The starting design is a 78-residue minibinder that lays a helix across the β-strands of its target, a DUF4279 domain-containing protein from Butyricimonas. All the structures and binding outcomes here are computational estimates, and none has been measured.

Target sequence: MTGLKAVDFKIEKTMYYYSLRIYTVNLIQVRQVNELLGVRSNYPKEDDWSLEVVQKEDDPPFLFIDYFLSLLEGKYEKLESIGISRENISIWVLYEYEGQCNMEYDPVSIKKMGENGIALCISCWEK

Starting design: PSDPNVKEVKFGDARVVIRKLDDETVNIVIHRRDDDGNPVRDEYTARAKNVGRTLREFKGLSRHLVEIVLFHVRRLMA

Predicted complex (target, then binder):
Amino acid sequence: MTGLKAVDFKIEKTMYYYSLRIYTVNLIQVRQVNELLGVRSNYPKEDDWSLEVVQKEDDPPFLFIDYFLSLLEGKYEKLESIGISRENISIWVLYEYEGQCNMEYDPVSIKKMGENGIALCISCWEK
Amino acid sequence: PSDPNVKEVKFGDARVVIRKLDDETVNIVIHRRDDDGNPVRDEYTARAKNVGRTLREFKGLSRHLVEIVLFHVRRLMA
């Protein structure tokens, strides 16, 4: 008898889903973004570019703002040349919560978002 | 057990029902209220790879609603 199976329930750990979203209109643009940023979209068959990183409750802290902005640094003119303006770029936090949703962001990170002209977007919904 | 091909999501006064139709296609029904408070029902059938772009082109859907829908489509279709 396995104790885990005898309980017959799911224990879901809290997860945060961080993503860099770049609105593209076709797969050619997706490939161009992969090349310019040096990283690939996690959803290579989609015609809308997204790089998602999952942080579980037990994971080391992930400085997602610093990481995603570091991919964009120095690339804004090249992105413009293929039709992608800063308003097409955003950083997302997605979180499905139980009971309460509390988030805190340090001022240095928020300042970097503003200096880059990149929206930080948060979507939370109840389980 | 609940239907593994269907996901229902609530957020605010909106309710979304996402149905996997086959390995590449999804049906999405969104029950919401417009700016005047009137009930609105939007329905789409689309290829899962195009859902994000399709929803962004539809008037009246917030970016936040679109991202939640896309999140659940990806998990449902995985």

Along the binder's second helix, Arg63 and His64 rest on target Trp92, while Ile68, Phe71 and His72 gather around target Trp125. Binder Glu67, Arg74 and Arg75 form salt bridges with target Arg21, Glu46 and Glu52, respectively. From the first helix, Arg53 and Arg56 pair with Asp47 and Asp48 in an acidic target loop.

Every substitution below is made in the binder, starting from the parent sequence, meaning the best design so far.

Problem: What happens when the second helix takes Ile68 to His and Leu70 to Gln?

Solution: The modelled interface improves. Leu70 only grazes target Arg21, whereas Gln70 hydrogen-bonds to Arg21, Glu46 and Asp48. His68 keeps the isoleucine's contact with target Trp125 but loses Ser123. A neutral amide plausibly suits that cluster of mixed charges, although this design cannot separate the two substitutions. Both enter the parent sequence.

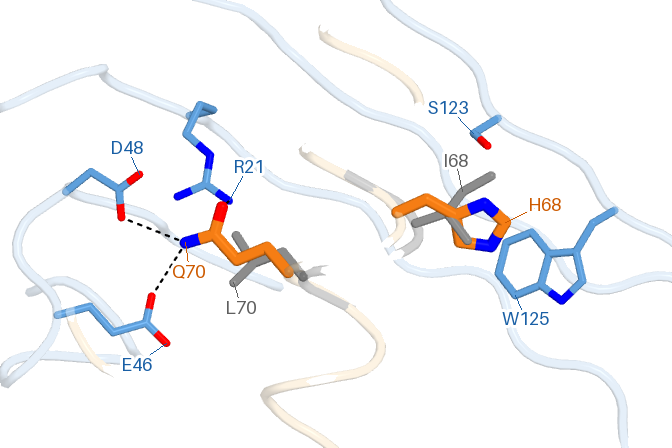
Ile68 to His and Leu70 to Gln, with old side chains gray, new ones orange, and target Arg21, Glu46, Asp48, Ser123 and Trp125 blue. In every panel, a dashed line is a polar contact in that particular model; only those that persist from model to model count as bonds in the text.

Problem: How does the binder fare with Gly52 to Asn in the first helix and Phe71 to Met in the second?

Solution: It is far inferior by the score, and both are dropped. In the parent sequence, Phe71 nestles against target Tyr17, Leu94 and Trp125, and Gly52 just brushes target Asp48. The variant cannot be placed reliably. Methionine may fill the aromatic patch poorly, or asparagine may crowd a spot where glycine fits.

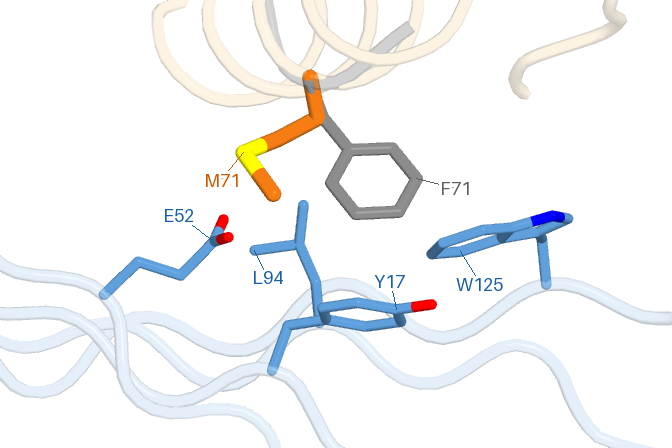
Phe71 to Met, overlaid on the earlier pose, with target Tyr17, Leu94 and Trp125.

Problem: What does Asn50 to Ser do in the binder's loop?

Solution: It is predicted to impair binding, so asparagine stays. Asn50 lies against target Asp47, which the shorter serine scarcely reaches here. Binder Arg53 also loses its salt bridge to that aspartate, despite gaining other contacts with it, and Gln70 loses its hydrogen bond to target Arg21. The cost may come from these surrounding shifts.

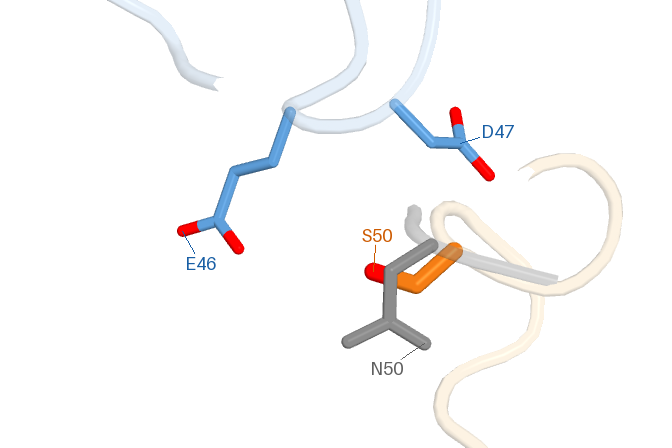
Asn50 to Ser beside target Glu46 and Asp47.

Problem: What comes of Arg63 to Tyr and His68 to Tyr, both on the second helix?

Solution: The modelled interface deteriorates sharply, and neither is kept. Arg63 normally leans on target Trp92 and His68 on target Trp125. Tyrosines might seem natural partners for tryptophans, but no dependable arrangement emerges. One or both rings may be too bulky or rigid for the space.

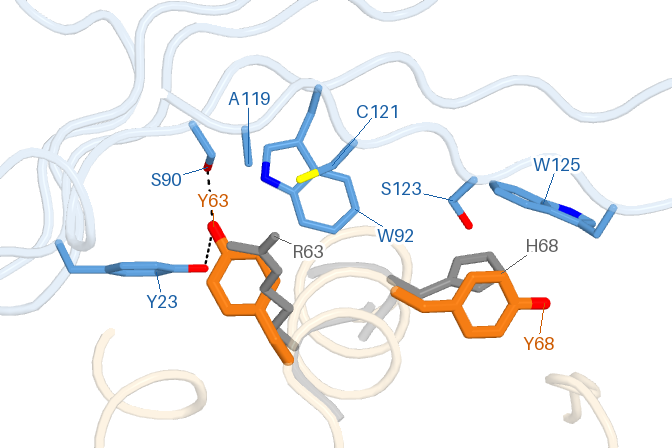
Arg63 to Tyr and His68 to Tyr, with target Tyr23, Trp92, Ser123 and Trp125.

Problem: On the same helix, what is the effect of His64 to Ser with Arg75 to Glu?

Solution: The pair is predicted to impair binding severely and is discarded. His64 sits against target Trp92, while Arg75 lies on target Tyr17 and pairs with Glu52. The variant's position is uncertain, but serine offers less packing surface, and glutamate would bring a negative charge toward an acidic partner. Either could be responsible.

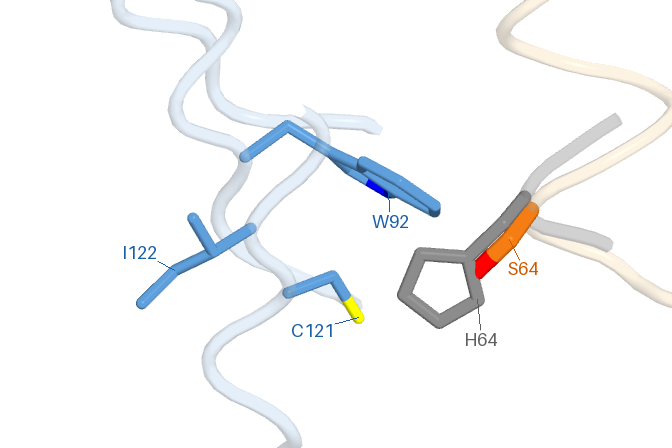
His64 to Ser near target Trp92, Cys121 and Ile122.

Problem: How does Arg74 to Tyr, late in the second helix, compare?

Solution: This design is far inferior by the score, leaving the parent sequence unchanged. Arg74 bridges target Glu46 and Glu52, hydrogen-bonds to target Ser50 and rests on Tyr43. With tyrosine there is no convincing complex. A positive charge between the two acids seems to be worth the proximity of the target's own positive Arg21.

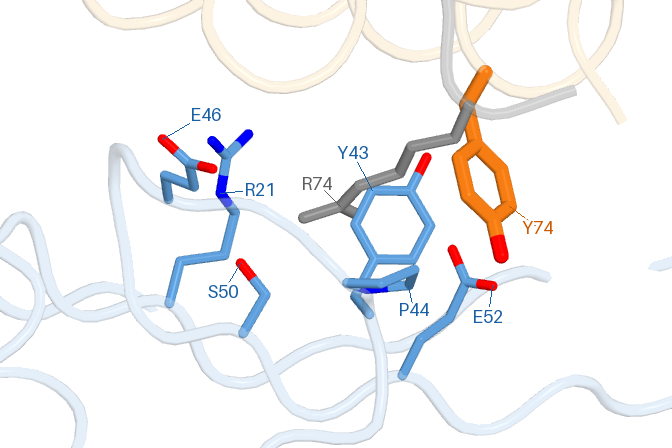
Arg74 to Tyr among target Arg21, Tyr43, Glu46, Ser50 and Glu52.

Problem: What about His64 to Met on its own?

Solution: The modelled interface deteriorates greatly, so histidine remains. His64 contacts target Trp92, and the methionine variant finds no reliable placement. A flat, polar ring may fit here better than a flexible chain, but that contact alone does not explain so large a loss.

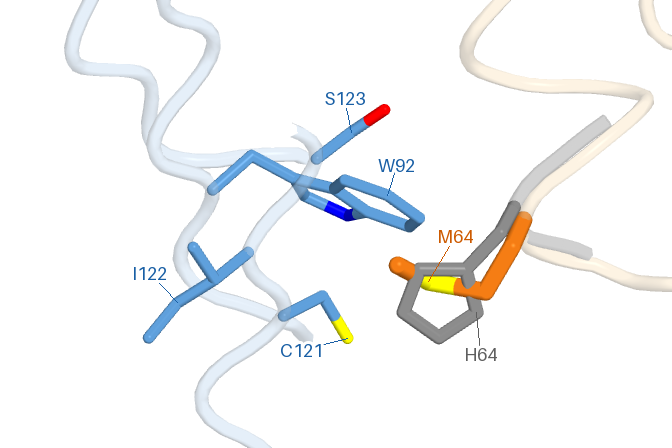
His64 to Met with target Trp92, Cys121, Ile122 and Ser123.

Problem: Back in the binder's loop, what follows from Lys49 to Tyr?

Solution: The substitution is predicted to improve binding. The backbone hydrogen bond to target Asp47 survives, and the new ring adds packing against target Lys45. Binder Arg53 and Arg56 settle against target Asp47 and Asp48, though Asn50 gives up its packing on Asp47. Tyrosine probably offers the target lysine a broad surface without a competing positive charge. Tyr49 joins the parent sequence.

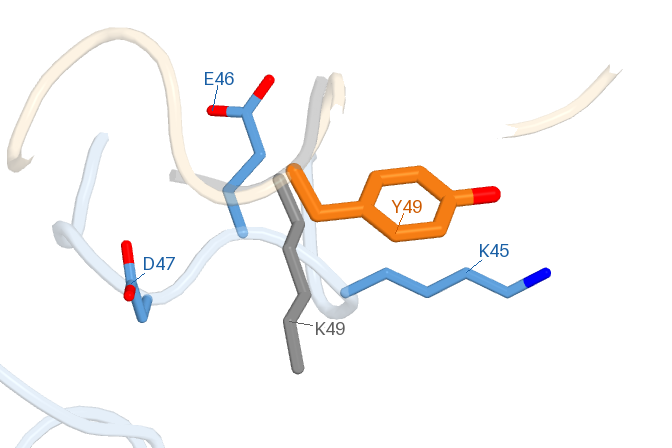
Lys49 to Tyr alongside target Lys45, Glu46 and Asp47.

Problem: How does the second helix respond to Gln70 to Lys?

Solution: By the score, the result is far inferior, and glutamine is retained. Lysine makes a salt bridge with target Asp48, but it forfeits glutamine's hydrogen-bond network with Arg21, Glu46 and Asp48 and puts a positive charge near Arg21. An amide both donates and accepts hydrogen bonds, which likely suits this mixed site better.

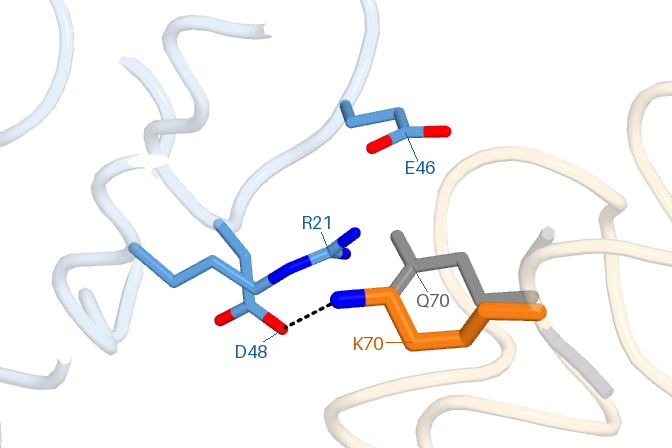
Gln70 to Lys facing target Arg21, Glu46 and Asp48.

Problem: What if that helix carries Arg63 to Ala and Arg74 to Met?

Solution: Together they are predicted to impair binding greatly, and neither goes forward. No trustworthy pose results. Alanine removes most of the side chain that meets target Trp92, while methionine cannot reproduce the salt bridges to target Glu46 and Glu52. How the loss divides between them is unknown.

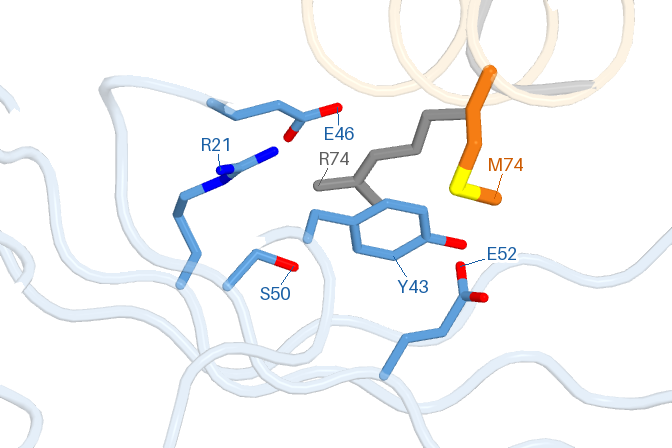
Arg74 to Met, superimposed on the earlier pose, with target Tyr43, Glu46 and Glu52.

Problem: Where do Asn50 to Gly and Arg74 to Asn lead?

Solution: The modelled interface deteriorates markedly, and the pair is set aside. Glycine removes the side chain of a loop residue that hydrogen-bonds to target Asp47. Asparagine at 74 is polar, but it is uncharged and probably too short to span target Glu46 and Glu52. With the binder's placement unresolved, both explanations remain tentative.

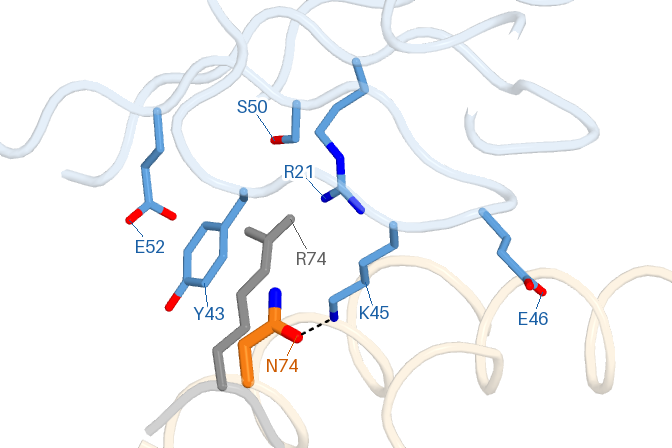
Arg74 to Asn with target Tyr43, Lys45, Glu46 and Glu52.

Problem: What does the charge reversal Glu67 to Lys do in the second helix?

Solution: It is predicted to impair binding substantially, so Glu67 stays. Lysine still lies on target Trp92, and it also contacts Leu94 and hydrogen-bonds to Ser19. However, the salt bridge to target Arg21 becomes a meeting of two positive charges, which appears to outweigh those additions.

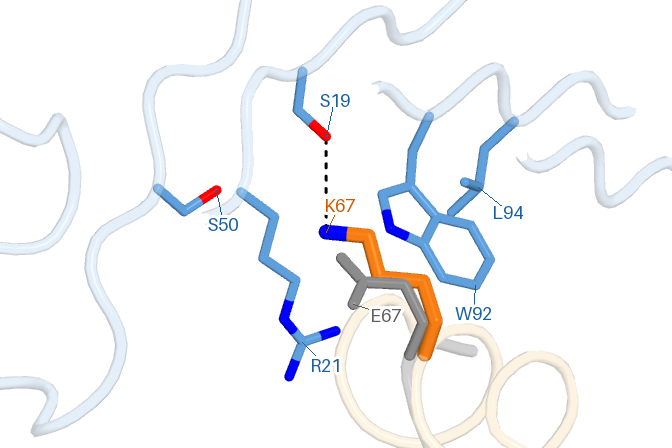
Glu67 to Lys near target Ser19, Arg21, Trp92 and Leu94.

Problem: How do the neighbouring substitutions Arg74 to Leu and Arg75 to Met perform?

Solution: The design is far inferior by the score and is not kept. Hydrophobic side chains could in principle cover target Tyr43 and Tyr17 as the arginines do, but they cannot pair with Glu46 or Glu52. The lack of a credible complex suggests that this patch needs charge as well as packing.

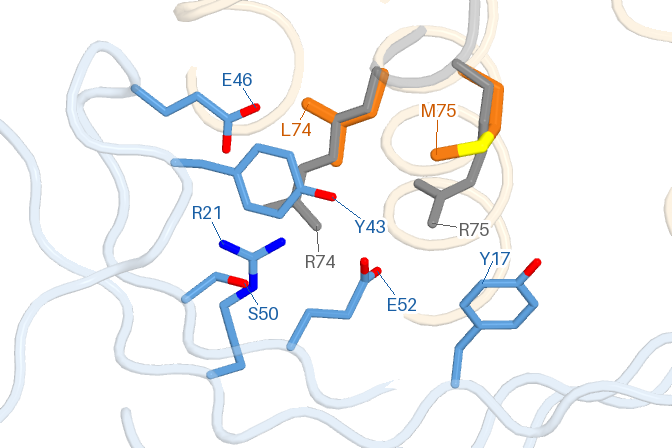
Arg74 to Leu and Arg75 to Met, overlaid on the earlier pose, with target Tyr17, Tyr43, Glu46 and Glu52.

Problem: What results from combining Glu67 to Arg with Phe71 to Trp?

Solution: The modelled interface deteriorates severely, and the parent sequence stands. The binder has no well-defined position. Arginine would face target Arg21 with a like charge, as lysine does, and tryptophan may overfill the space among target Tyr17, Leu94 and Trp125. The larger ring cannot be judged separately here.

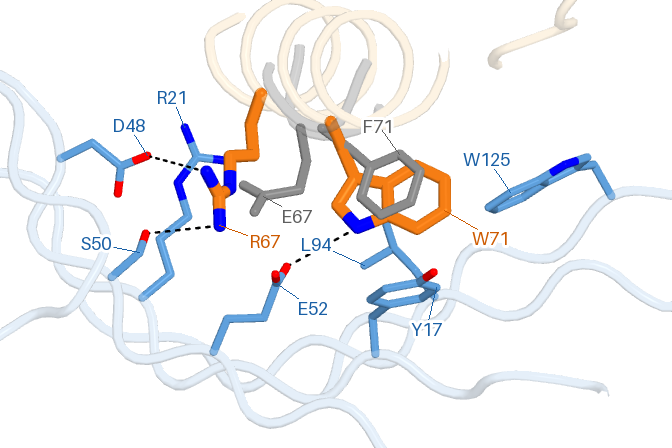
Glu67 to Arg and Phe71 to Trp with target Tyr17, Arg21, Leu94 and Trp125.

Problem: How does Arg74 to Tyr behave now that the parent sequence contains Tyr49?

Solution: Once more it is far inferior by the score and is rejected. This time there is a pose to inspect: Tyr74 touches target Tyr43 and Pro44 and hydrogen-bonds to Asp47, but the arginine's salt bridges are gone. Binder Arg53 also loses its bridge to target Asp47. A new one between binder Arg47 and target Glu46 apparently cannot compensate.

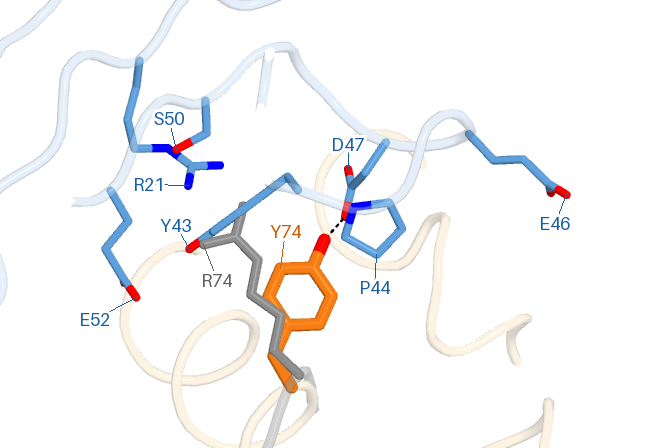
Arg74 to Tyr with target Tyr43, Pro44, Glu46, Asp47 and Glu52.

Problem: One position along, what is the effect of Arg75 to Pro?

Solution: Proline is predicted to impair binding heavily, so arginine remains. The binder adopts a different pose, with Pro75 against target Tyr23 and the arginine's contacts with Tyr17 and Glu52 lost. Proline lacks the backbone hydrogen that helices use for bonding, so local distortion may contribute.

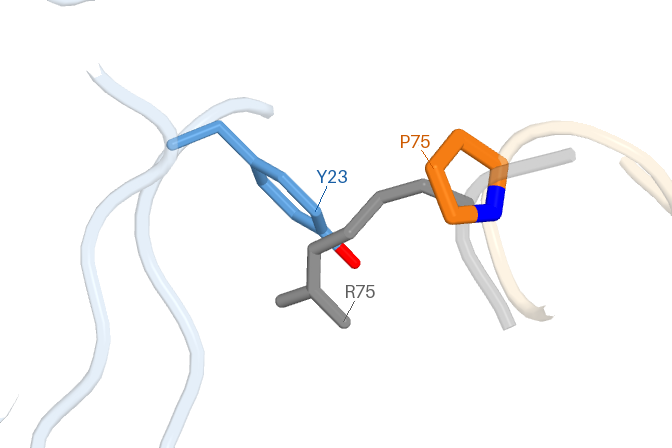
Arg75 to Pro beside target Tyr23, with the old binder overlaid on the new pose.

Problem: What happens when Asn50 to Ser accompanies His68 to Ile?

Solution: The modelled interface improves, and both enter the parent sequence. Isoleucine, the starting residue at 68, contacts target Leu94, Ser123 and Trp125, where histidine reaches only Trp125. Binder Ser50 preserves the hydrogen bond to target Asp47, and Tyr49 gains contact with target Glu46. Fuller hydrophobic packing is a plausible cause, but serine also sits differently than in its earlier solo appearance, so neither can take sole credit.

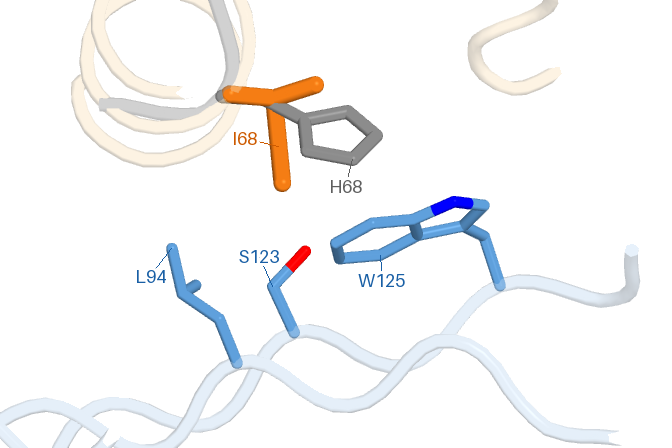
His68 to Ile against target Leu94, Ser123 and Trp125.

Problem: How does a design with Arg53 to His and Ile68 to Ser, one on each helix, compare?

Solution: It is far inferior by the score, and neither substitution is adopted. His53 stays against target Val25 and Asp47 and hydrogen-bonds to the target backbone, but the salt bridge to Asp47 disappears. Ser68 hardly reaches target Ser123 and loses Leu94 and Trp125. Lost charge pairing and lost packing could both matter.

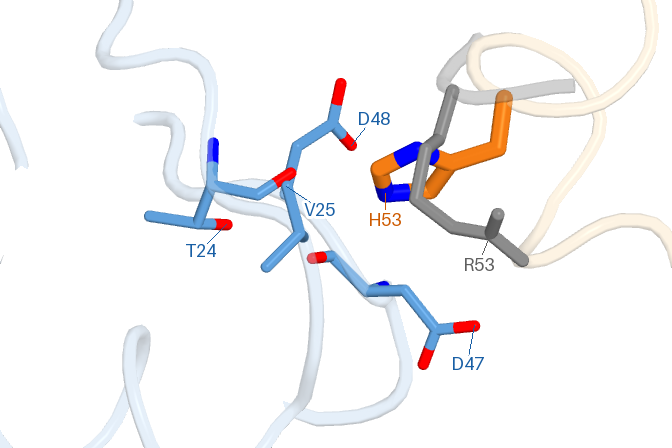
Arg53 to His near target Thr24, Val25, Asp47 and Asp48.

Problem: What do Arg74 to Met and Arg75 to Met do together?

Solution: They are predicted to impair binding drastically and are left behind. In this parent sequence, Arg74 still bridges target Glu46 and Glu52, while Arg75 simply rests on target Tyr17. Methionines keep much of arginine's length, yet no reliable pose emerges, again suggesting a need for positive charge at this end of the helix.

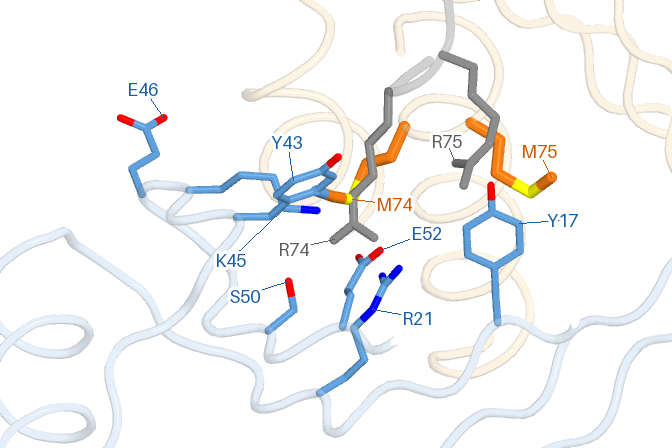
Arg74 to Met and Arg75 to Met with target Tyr17, Tyr43, Glu46 and Glu52.

The best design overall differs from the start by Lys49 to Tyr, Asn50 to Ser and Leu70 to Gln, with position 68 back at isoleucine. It is far superior to the start by the score, and its interface is predicted with confidence.

Final design: PSDPNVKEVKFGDARVVIRKLDDETVNIVIHRRDDDGNPVRDEYTARAYSVGRTLREFKGLSRHLVEIVQFHVRRLMA

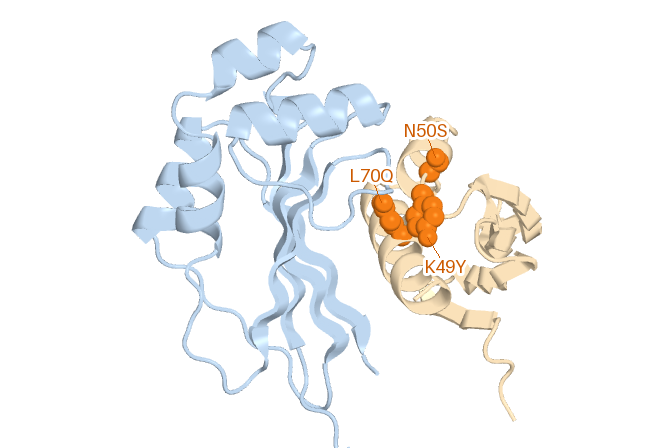
The whole final complex, with the target pale blue, the binder pale orange and side chains that differ from the start as orange spheres.

Against this target, the predictions favor a helix that combines close packing with matched charges. Binder Ile68 and Phe71 supply a branched hydrophobic side chain and an aromatic ring for the patch around target Leu94 and Trp125, while Arg63 and His64 cover target Trp92. Beside them, the preferred pattern is an acid at binder position 67 for target Arg21, a neutral amide at 70 for the cluster of Arg21, Glu46 and Asp48, and arginine at 74 between target Glu46 and Glu52. Binder Arg75 completes the row on target Tyr17.

At the target's acidic loop, the favored design has arginines at binder positions 53 and 56 and an aromatic ring at 49 against target Lys45. A small polar residue at binder position 50 can hydrogen-bond to target Asp47, though serine's value appears to depend on its surroundings.

The predictions argue against positive charge at binder positions 67 or 70, uncharged replacements for Arg74, methionine at 64 and proline at 75. Replacing Arg53, Arg63 or Phe71, or putting serine or tyrosine at 68, also looks risky, although that evidence comes only from paired substitutions.